# Substitutions in a minibinder against a pentapeptide repeat protein

The target was a pentapeptide repeat-containing protein from an unclassified Microcoleus, possibly just one domain of it.

Target sequence: MANERHLAVLKEGTAGWNAWRLESPPNCPDLRKALLHQMNLEGANLNCADLREANLFCANLAGANLAGANLVAADLRKANLAGANLAGANLLSVDLREANLAGANLVAANLRIAYLRGSDMQGADLRTANLLGVDMAKVNLSGADLRGAALKTTNLLGANLQQTKLGDANPEGITPQLG

The site lay across a series of loops, where hydrophobic residues such as V72, L92, I113 and L132 sat among polar and charged ones such as N110, R112, Y115 and K152. The binder had 64 residues in three helices, with helices 2 and 3 facing the target.

Starting binder: MSELAKIFVEIFKEYIKTNKRKLAKPNDMYEGFREFIGVLFEYEISSEDINLIFDEVLEFYESQ

Predicted starting complex, target first:
């Protein structure tokens, strides 16, 4: 369960949360299983936060800092993560179906066995991300950067790969949709 | 990896061995592991250990 104080500060608003994070040198906030669905968390500083199993369904996390956050098995369906920083985040088994990740930084993120079906990842930075076993069917990856990403057993059926940078990424099982 | 996490590795390996036909496709094994994560959290297994458990289980599955 989440730390009650950490959750209370976050629920009072992102400006107060961000100020609190600056005034109190951060230990990683404890937001495990937090009920944060539909909340406006735009620009929230959630760096290294423990968000395991958090409910973030339909939350607005645009521009949020989630670098190094622990999001294992979190529910982020239909969340807005446009421009969010998810570098190095642990996203093992996360549910991101129909999420907006346009322009998100996912460099070195662990996305193994995540659900990403129908998400928008236009222009996302996925360099060196681990996408093993990810369901990315119908994902918009146009303009995304996948150089160094691991794509073993990744489902890309119907994905938009227009202008996607693959470099030497291993595209096993890819059925690209070129526009 | 904690001693408890090692026990869970063996539990899931046994699940693979006893369900070979059901788990013939990797995605079916991944689905089973996703459900297993909930159990691991109930026993307060760390996320670092969950990653290691998955590494062990995946290596075992691929060796079948």
């Amino acid at each position: 369960m989440a730390n009650e104080r950490h959750l209370a500060v976050l629920k009072e608003g992102t400006a107060g949360w961000n100020a609190w994070r600056l005034e109190s040198p951060p230990n990683c906030p404890d937001l495990r299983k937090a009920l944060l669905h539909q909340m406006n968390l735009e620009g929230a500083n959630l760096n290294c936060a423990d968000l395991r199993e958090a409910n973030l369904f339909c939350a607005n996390l645009a521009g949020a800092n989630l670098a190094g956050a622990n999001l294992v098995a979190a529910d982020l369906r239909k969340a807005n993560l446009a421009g969010a920083n998810l570098a190095g985040a642990n996203l093992l088994s996360v549910d991101l179906r129909e999420a907006n990740l346009a322009g998100a930084n996912l460099v070195a993120a662990n996305l193994r066995i995540a659900y990403l079906r129908g998400s928008d990842m236009q222009g996302a930075d996925l360099r060196t991300a681990n996408l093993l076993g990810v369901d990315m069917a119908k994902v918009n990856l146009s303009g995304a950067d996948l150089r160094g990403a691991a794509l073993k057993t990744t489902n890309l059926l119907g994905a938009n790969l227009q202008q996607t940078k693959l470099g030497d990424a291993n595209p096993e099982g890819i059925t690209p949709q070129l526009g | 990896m904690s001693e408890l996490a090692k026990i869970f590795v063996e539990i899931f390996k046994e699940y693979i061995k006893t369900n070979k036909r059901k788990l013939a496709k990797p995605n079916d094994m991944y689905e089973g592991f996703r459900e297993f994560i909930g159990v691991l959290f109930e026993y307060e297994i760390s996320s670092e250990d969950i990653n290691l458990i998955f590494d062990e289980v995946l290596e075992f599955y691929e060796s079948q």

All structures were predicted, and every binding outcome came from scoring their interfaces, with nothing measured. Each variant was made from the parent, the best binder so far, and compared with it.

## 1. Y30→H + R34→Y + F41→W

All three positions lay on helix 2. Y30 packed against the target's I113, L132 and G133 and hydrogen-bonded to T153. R34 rested on the target's I113 and Y115, hydrogen-bonding to the latter, while F41 covered R52, E53 and V72.

Computed binding went down sharply, and the variant could not be placed reliably. Histidine lacks tyrosine's reach, tyrosine lacks arginine's charge, and tryptophan needs extra room; any of these might have contributed.

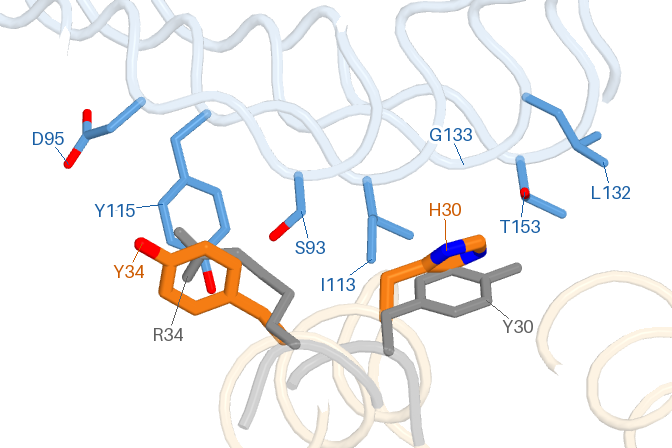
Y30→H and R34→Y near I113, Y115, L132 and T153, with old side chains gray, new ones orange and target residues blue. The close-ups each come from a single predicted structure, whose polar contacts are dashed; a bond that most other predictions lack is treated as absent in the text.

## 2. E44→G

E44, in the loop between helices 2 and 3, had no lasting contact with the target. The predicted effect of removing its side chain was neutral. Glycine made no steady contact either, so there was apparently little to lose in this parent, which was retained.

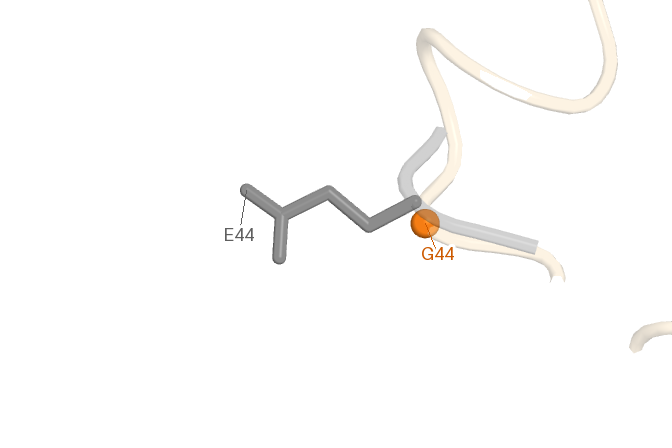
E44→G, with no target residue close enough to draw.

## 3. S47→Q + F54→I

On helix 3, S47 hydrogen-bonded to the target's N70, and F54 packed against its R112, I113 and L132. The variant was far inferior by the score, with no dependable docking arrangement. Glutamine may have been too long for serine's hydrogen bond, or isoleucine, which branches close to the backbone, may have fitted poorly.

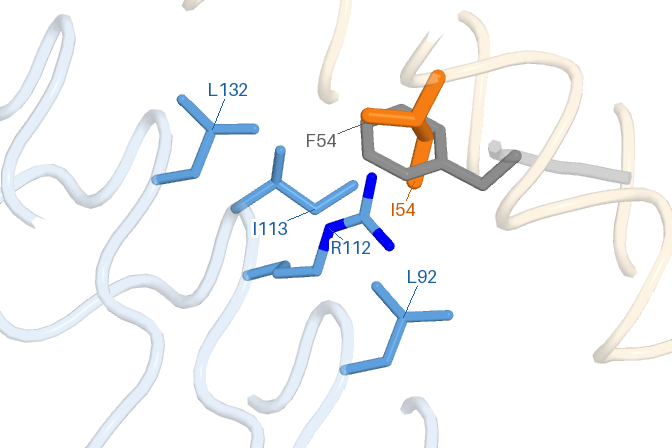
F54→I beside the target's L92, R112, I113 and L132.

## 4. I11→V

I11 belonged to helix 1 and did not consistently touch the target. Computed binding stayed about level, and the parent was kept. Valine also stayed clear of the interface. The binder's R34 lost its hydrogen bond to the target's Y115, suggesting that this particular bond mattered little.

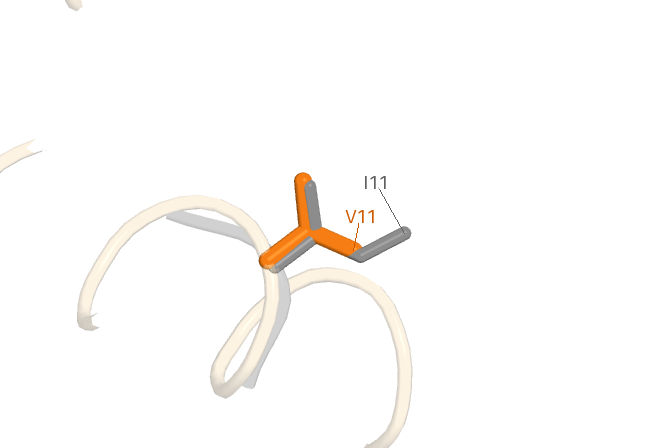
I11→V, with no target residue within drawing range.

## 5. E31→F + R34→H + N51→L

E31 and R34 both hydrogen-bonded to the target's Y115, and R34 also leaned on that ring and on I113. From helix 3, N51 hydrogen-bonded to the target's N110.

The predicted effect was strongly negative, and the binding position became uncertain. Phenylalanine and leucine side chains cannot form hydrogen bonds, and histidine is much shorter than arginine, so several polar links were probably disturbed at once.

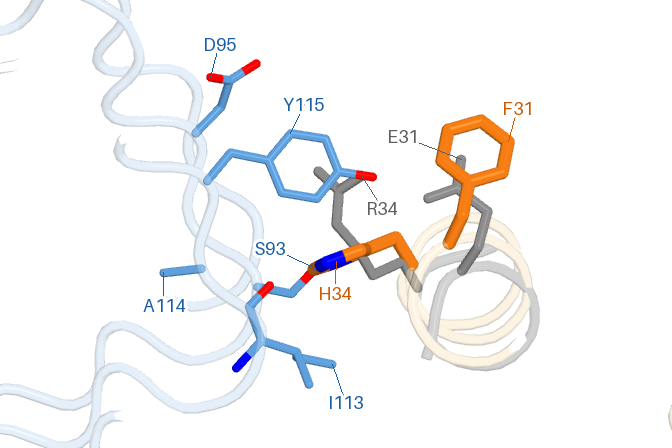
R34→H and E31→F near the target's D95, I113 and Y115.

## 6. R34→F + E62→T

R34 lay against the target's I113 and Y115, while E62, near the end of helix 3, formed a salt bridge with its K152. Computed binding fell steeply, leaving no trustworthy model of the complex. Both substitutions removed a long, charged side chain, and either loss could have been responsible.

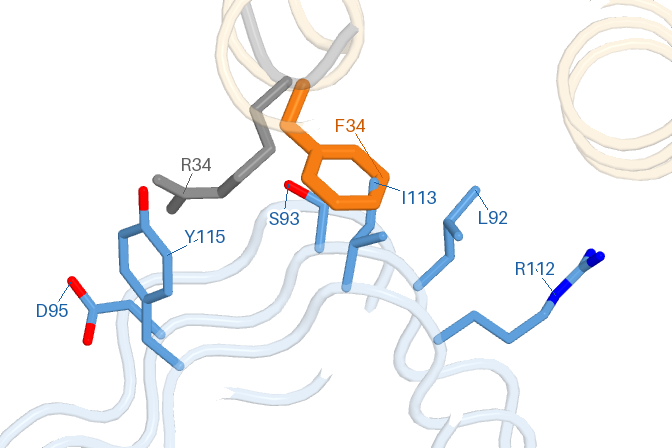
R34→F, overlaid on the parent's pose, near the target's D95, I113 and Y115.

## 7. Y30→H + I45→F + N51→K

Y30 covered the target's I113, L132 and G133 and bonded to T153. The loop residue I45 only grazed the target's R52, and N51 bonded to its N110.

By the score, this variant was much inferior, and its placement was unresolved. Histidine may again have fallen short of tyrosine's contacts, while lysine could have been repelled by the target's nearby R112. The bulkier loop residue could not be ruled out either.

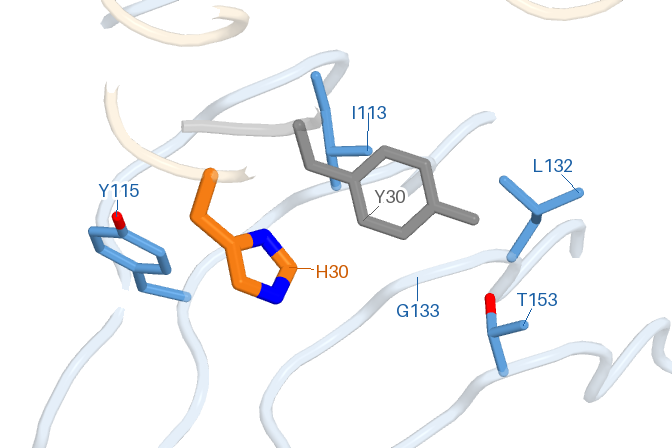
Y30→H, superimposed on the parent's pose, beside the target's I113, L132, G133 and T153.

## 8. D55→E

D55, on helix 3, made a salt bridge with the target's R112. The predicted effect was negative, and the variant had no reliable pose. Glutamate keeps the charge but adds one methylene group, so the position of the carboxylate probably mattered as well as its charge.

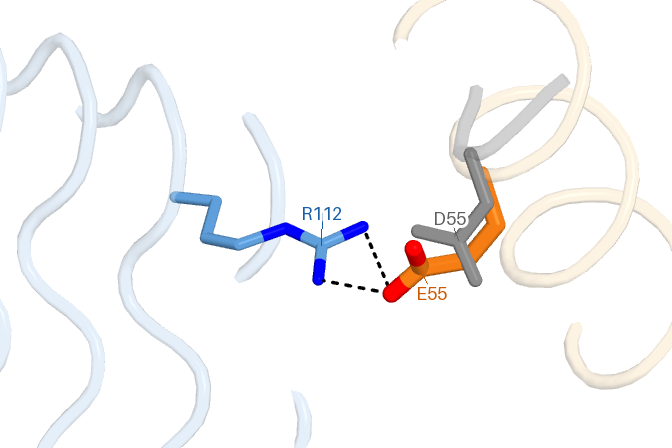
D55→E next to the target's R112.

## 9. I37→V

From helix 2, I37 packed against the target's L92. With valine there, computed binding went down, and the docking became doubtful. Valine is similarly hydrophobic but one carbon smaller, which may have loosened the fit against L92 or within the binder itself.

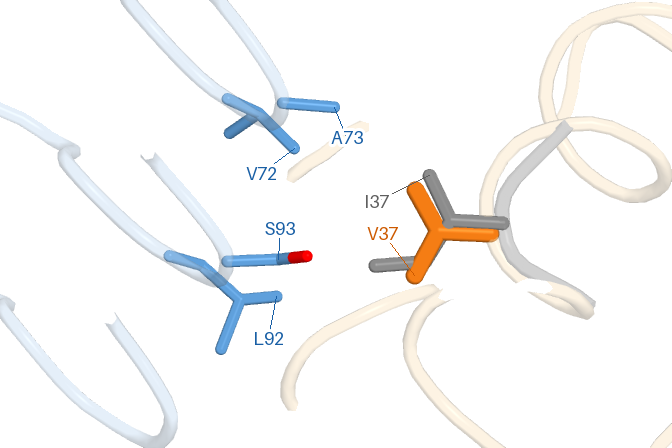
I37→V among the target's V72, A73, L92 and S93.

## 10. Y30→R + F54→L + L58→G

Y30 on helix 2 and F54 and L58 on helix 3 all touched the target's L132; the first two also met its I113. The predicted effect was heavily negative, with no convincing bound arrangement.

Arginine brought charge to a largely hydrophobic patch, and glycine removed a packing side chain while favoring helices poorly. Either was a plausible cause, and leucine's own effect at 54 could not be separated out.

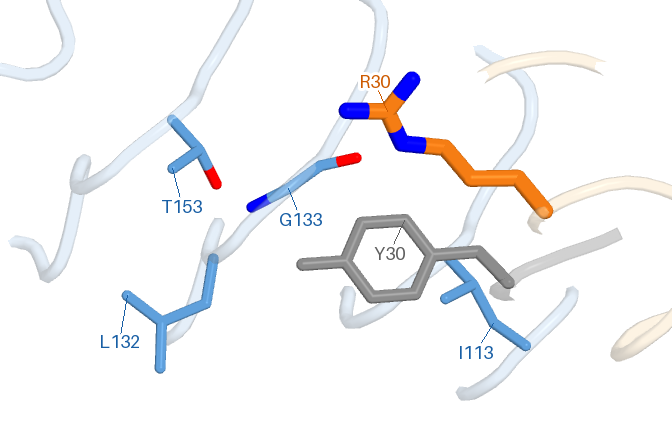
Y30→R facing the target's I113, L132, G133 and T153.

## 11. R34→K + S46→I

R34 packed on the target's I113 and Y115 and bonded to the latter, whereas S46, in the loop, merely brushed its R52. The variant was inferior by the score and could not be docked with confidence.

Lysine preserves the charge but lacks arginine's flat guanidinium group, with its several hydrogen-bond donors. Alternatively, isoleucine may have disturbed the turn into helix 3.

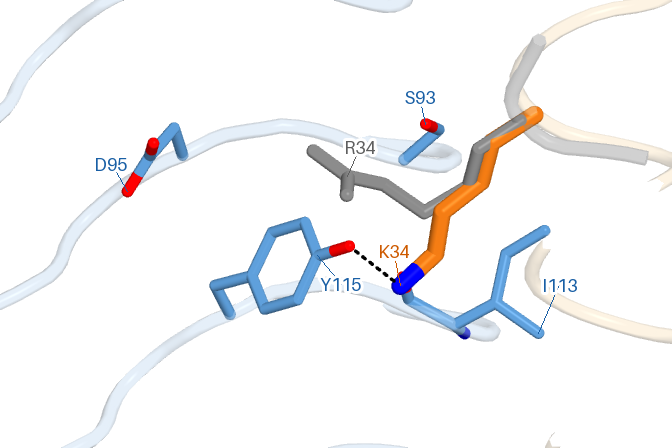
R34→K near the target's S93, D95, I113 and Y115.

## 12. Y30→E + E31→K + L58→I

Y30 and L58 shared the target's L132, with Y30 also reaching I113, G133 and T153. E31 hydrogen-bonded to the target's Y115.

Computed binding dropped a long way, and no clear pose emerged. Putting a carboxylate against hydrophobic residues was a likely cost, although the charge reversal at 31 and altered branching at 58 may also have contributed.

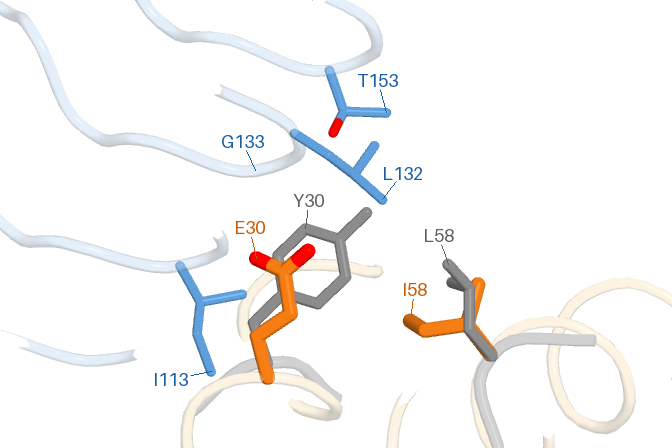
Y30→E and L58→I around the target's I113, L132 and T153.

## 13. I50→E + F54→Y

On helix 3, I50 lightly touched the target's L92, and F54 sat on its R112, I113 and L132. The predicted effect was severely negative, and the model of the complex was unreliable. Both substitutions added polar groups near hydrophobic surface, where burying them without partners would probably be costly. The starting design remained the parent.

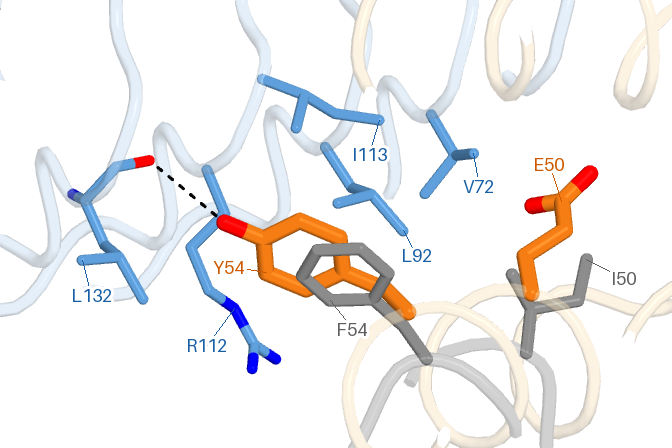
F54→Y and I50→E near the target's L92, R112, I113 and L132.

## 14. P26→V + G38→P + F41→L

Along helix 2, P26 had no steady target contact, G38 skimmed the target's E53, and F41 packed against R52, E53 and V72. This variant was superior by the score and became the parent.

V26 made light contact with the target's T153, and the binder's Y30 now packed on that threonine too. P38 still only skimmed E53, which was also L41's sole packing partner. A large ring at 41 thus appeared unnecessary. Proline usually strains a helix, so a subtle reshaping of helix 2 was possible, but no single substitution could be credited.

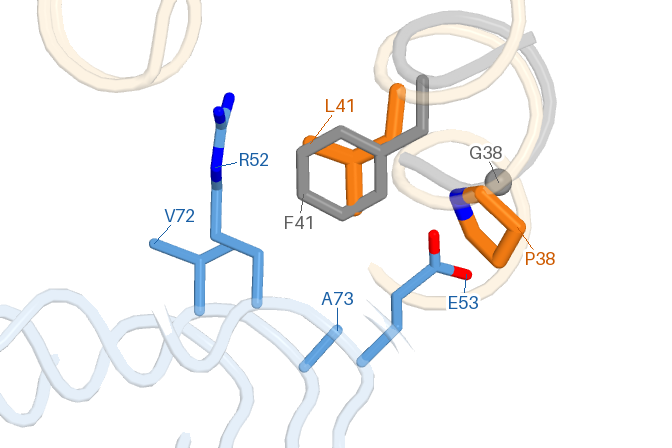
F41→L and G38→P opposite the target's R52, E53, V72 and A73.

## 15. N51→D + F54→L

In the new parent, N51 hydrogen-bonded to the target's N110 and R112, and F54 packed on R112, I113 and L132. Computed binding went up, and both substitutions were carried forward.

D51 kept the bond to N110 and formed a salt bridge with R112. L54 still packed on R112 and I113, though no longer on L132. Aspartate adds negative charge while preserving asparagine's shape, a plausible advantage beside an arginine, although it was not tested alone. Leucine was evidently acceptable at 54, pointing suspicion in variant 10 toward the other two substitutions.

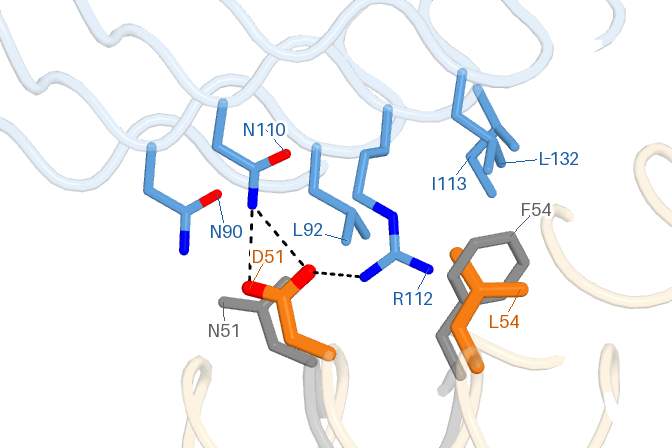
N51→D and F54→L near the target's N110, R112, I113 and L132.

## 16. E44→M + L54→I

By now the loop residue E44 formed a salt bridge with the target's R32, while L54 packed on its R112 and I113. The variant was markedly inferior by the score, and the parent stood.

M44 made no steady contact, and I54 exchanged I113 for L92 while keeping R112. The binder's L41 gained packing on the target's V72, and D51 gained a backbone hydrogen bond with R112, without rescuing the result. The lost salt bridge, the shifted packing, or both probably explained the decline. Unlike in variant 2, E44 had an interaction to lose.

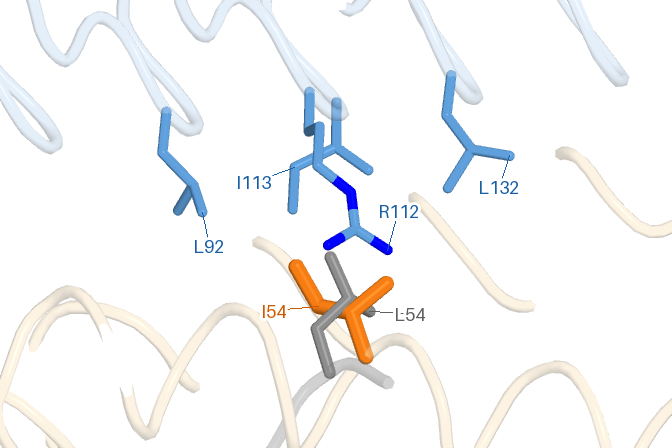
L54→I beside the target's L92, R112, I113 and L132.

## 17. F8→E

F8, on helix 1, had no persistent contact with the target. The predicted effect was positive, and this variant became the parent. E8 made no steady contact either, and the binder's F33 stopped packing on the target's I113. The contacts did not explain the gain.

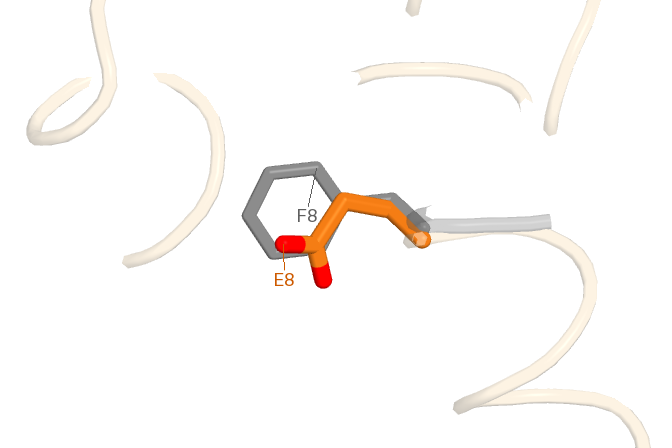
F8→E, with no target residue near enough to be shown.

## What the predictions favored

The best design overall was variant 17, carrying F8→E + P26→V + G38→P + F41→L + N51→D + F54→L. It was far superior to the start by the score, with a confidently predicted interface.

Final binder: MSELAKIEVEIFKEYIKTNKRKLAKVNDMYEGFREFIPVLLEYEISSEDIDLILDEVLEFYESQ

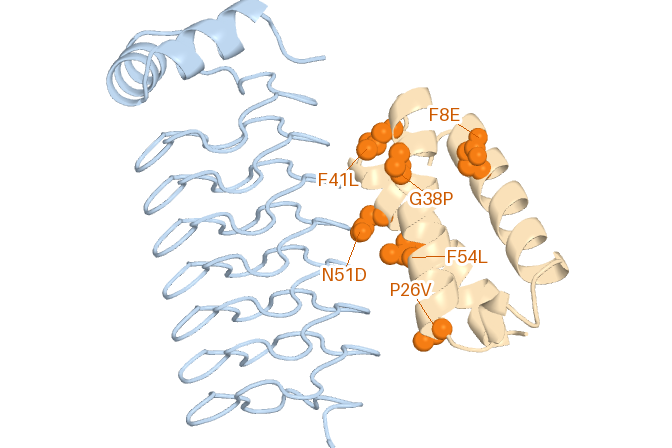
The whole final complex, with the target pale blue, the binder pale orange and side chains that differ from the start as orange spheres.

The predictions favored hydrophobic packing on the target's L92, I113 and L132. The binder supplied isoleucine at 50, leucine at 54 and 58, and tyrosine at 30, whose hydroxyl could also bond to T153. Arginine at 34 packed on the target's I113 and Y115 and bonded to the backbone of I113 and G133. Every variant replacing Y30 or R34 scored lower, though always with other substitutions present. At the edges, medium-sized V26 and L41 met the target's T153 and E53.

Around that center, the models favored acids facing the target's positive charges: D51 and D55 at R112, E42 at K33, E44 at R32 and E62 at K152. The binder's E31, S47 and D51 added hydrogen bonds to the target's Y115, N70 and N110, respectively.

The clearest things to avoid, each tested alone, were lengthening D55 to glutamate and shortening I37 to valine. Combined substitutions also argued, less directly, against isoleucine at 54, lysine or leucine at 51, added polarity against the hydrophobic patch, and removing an acid that had a salt-bridge partner.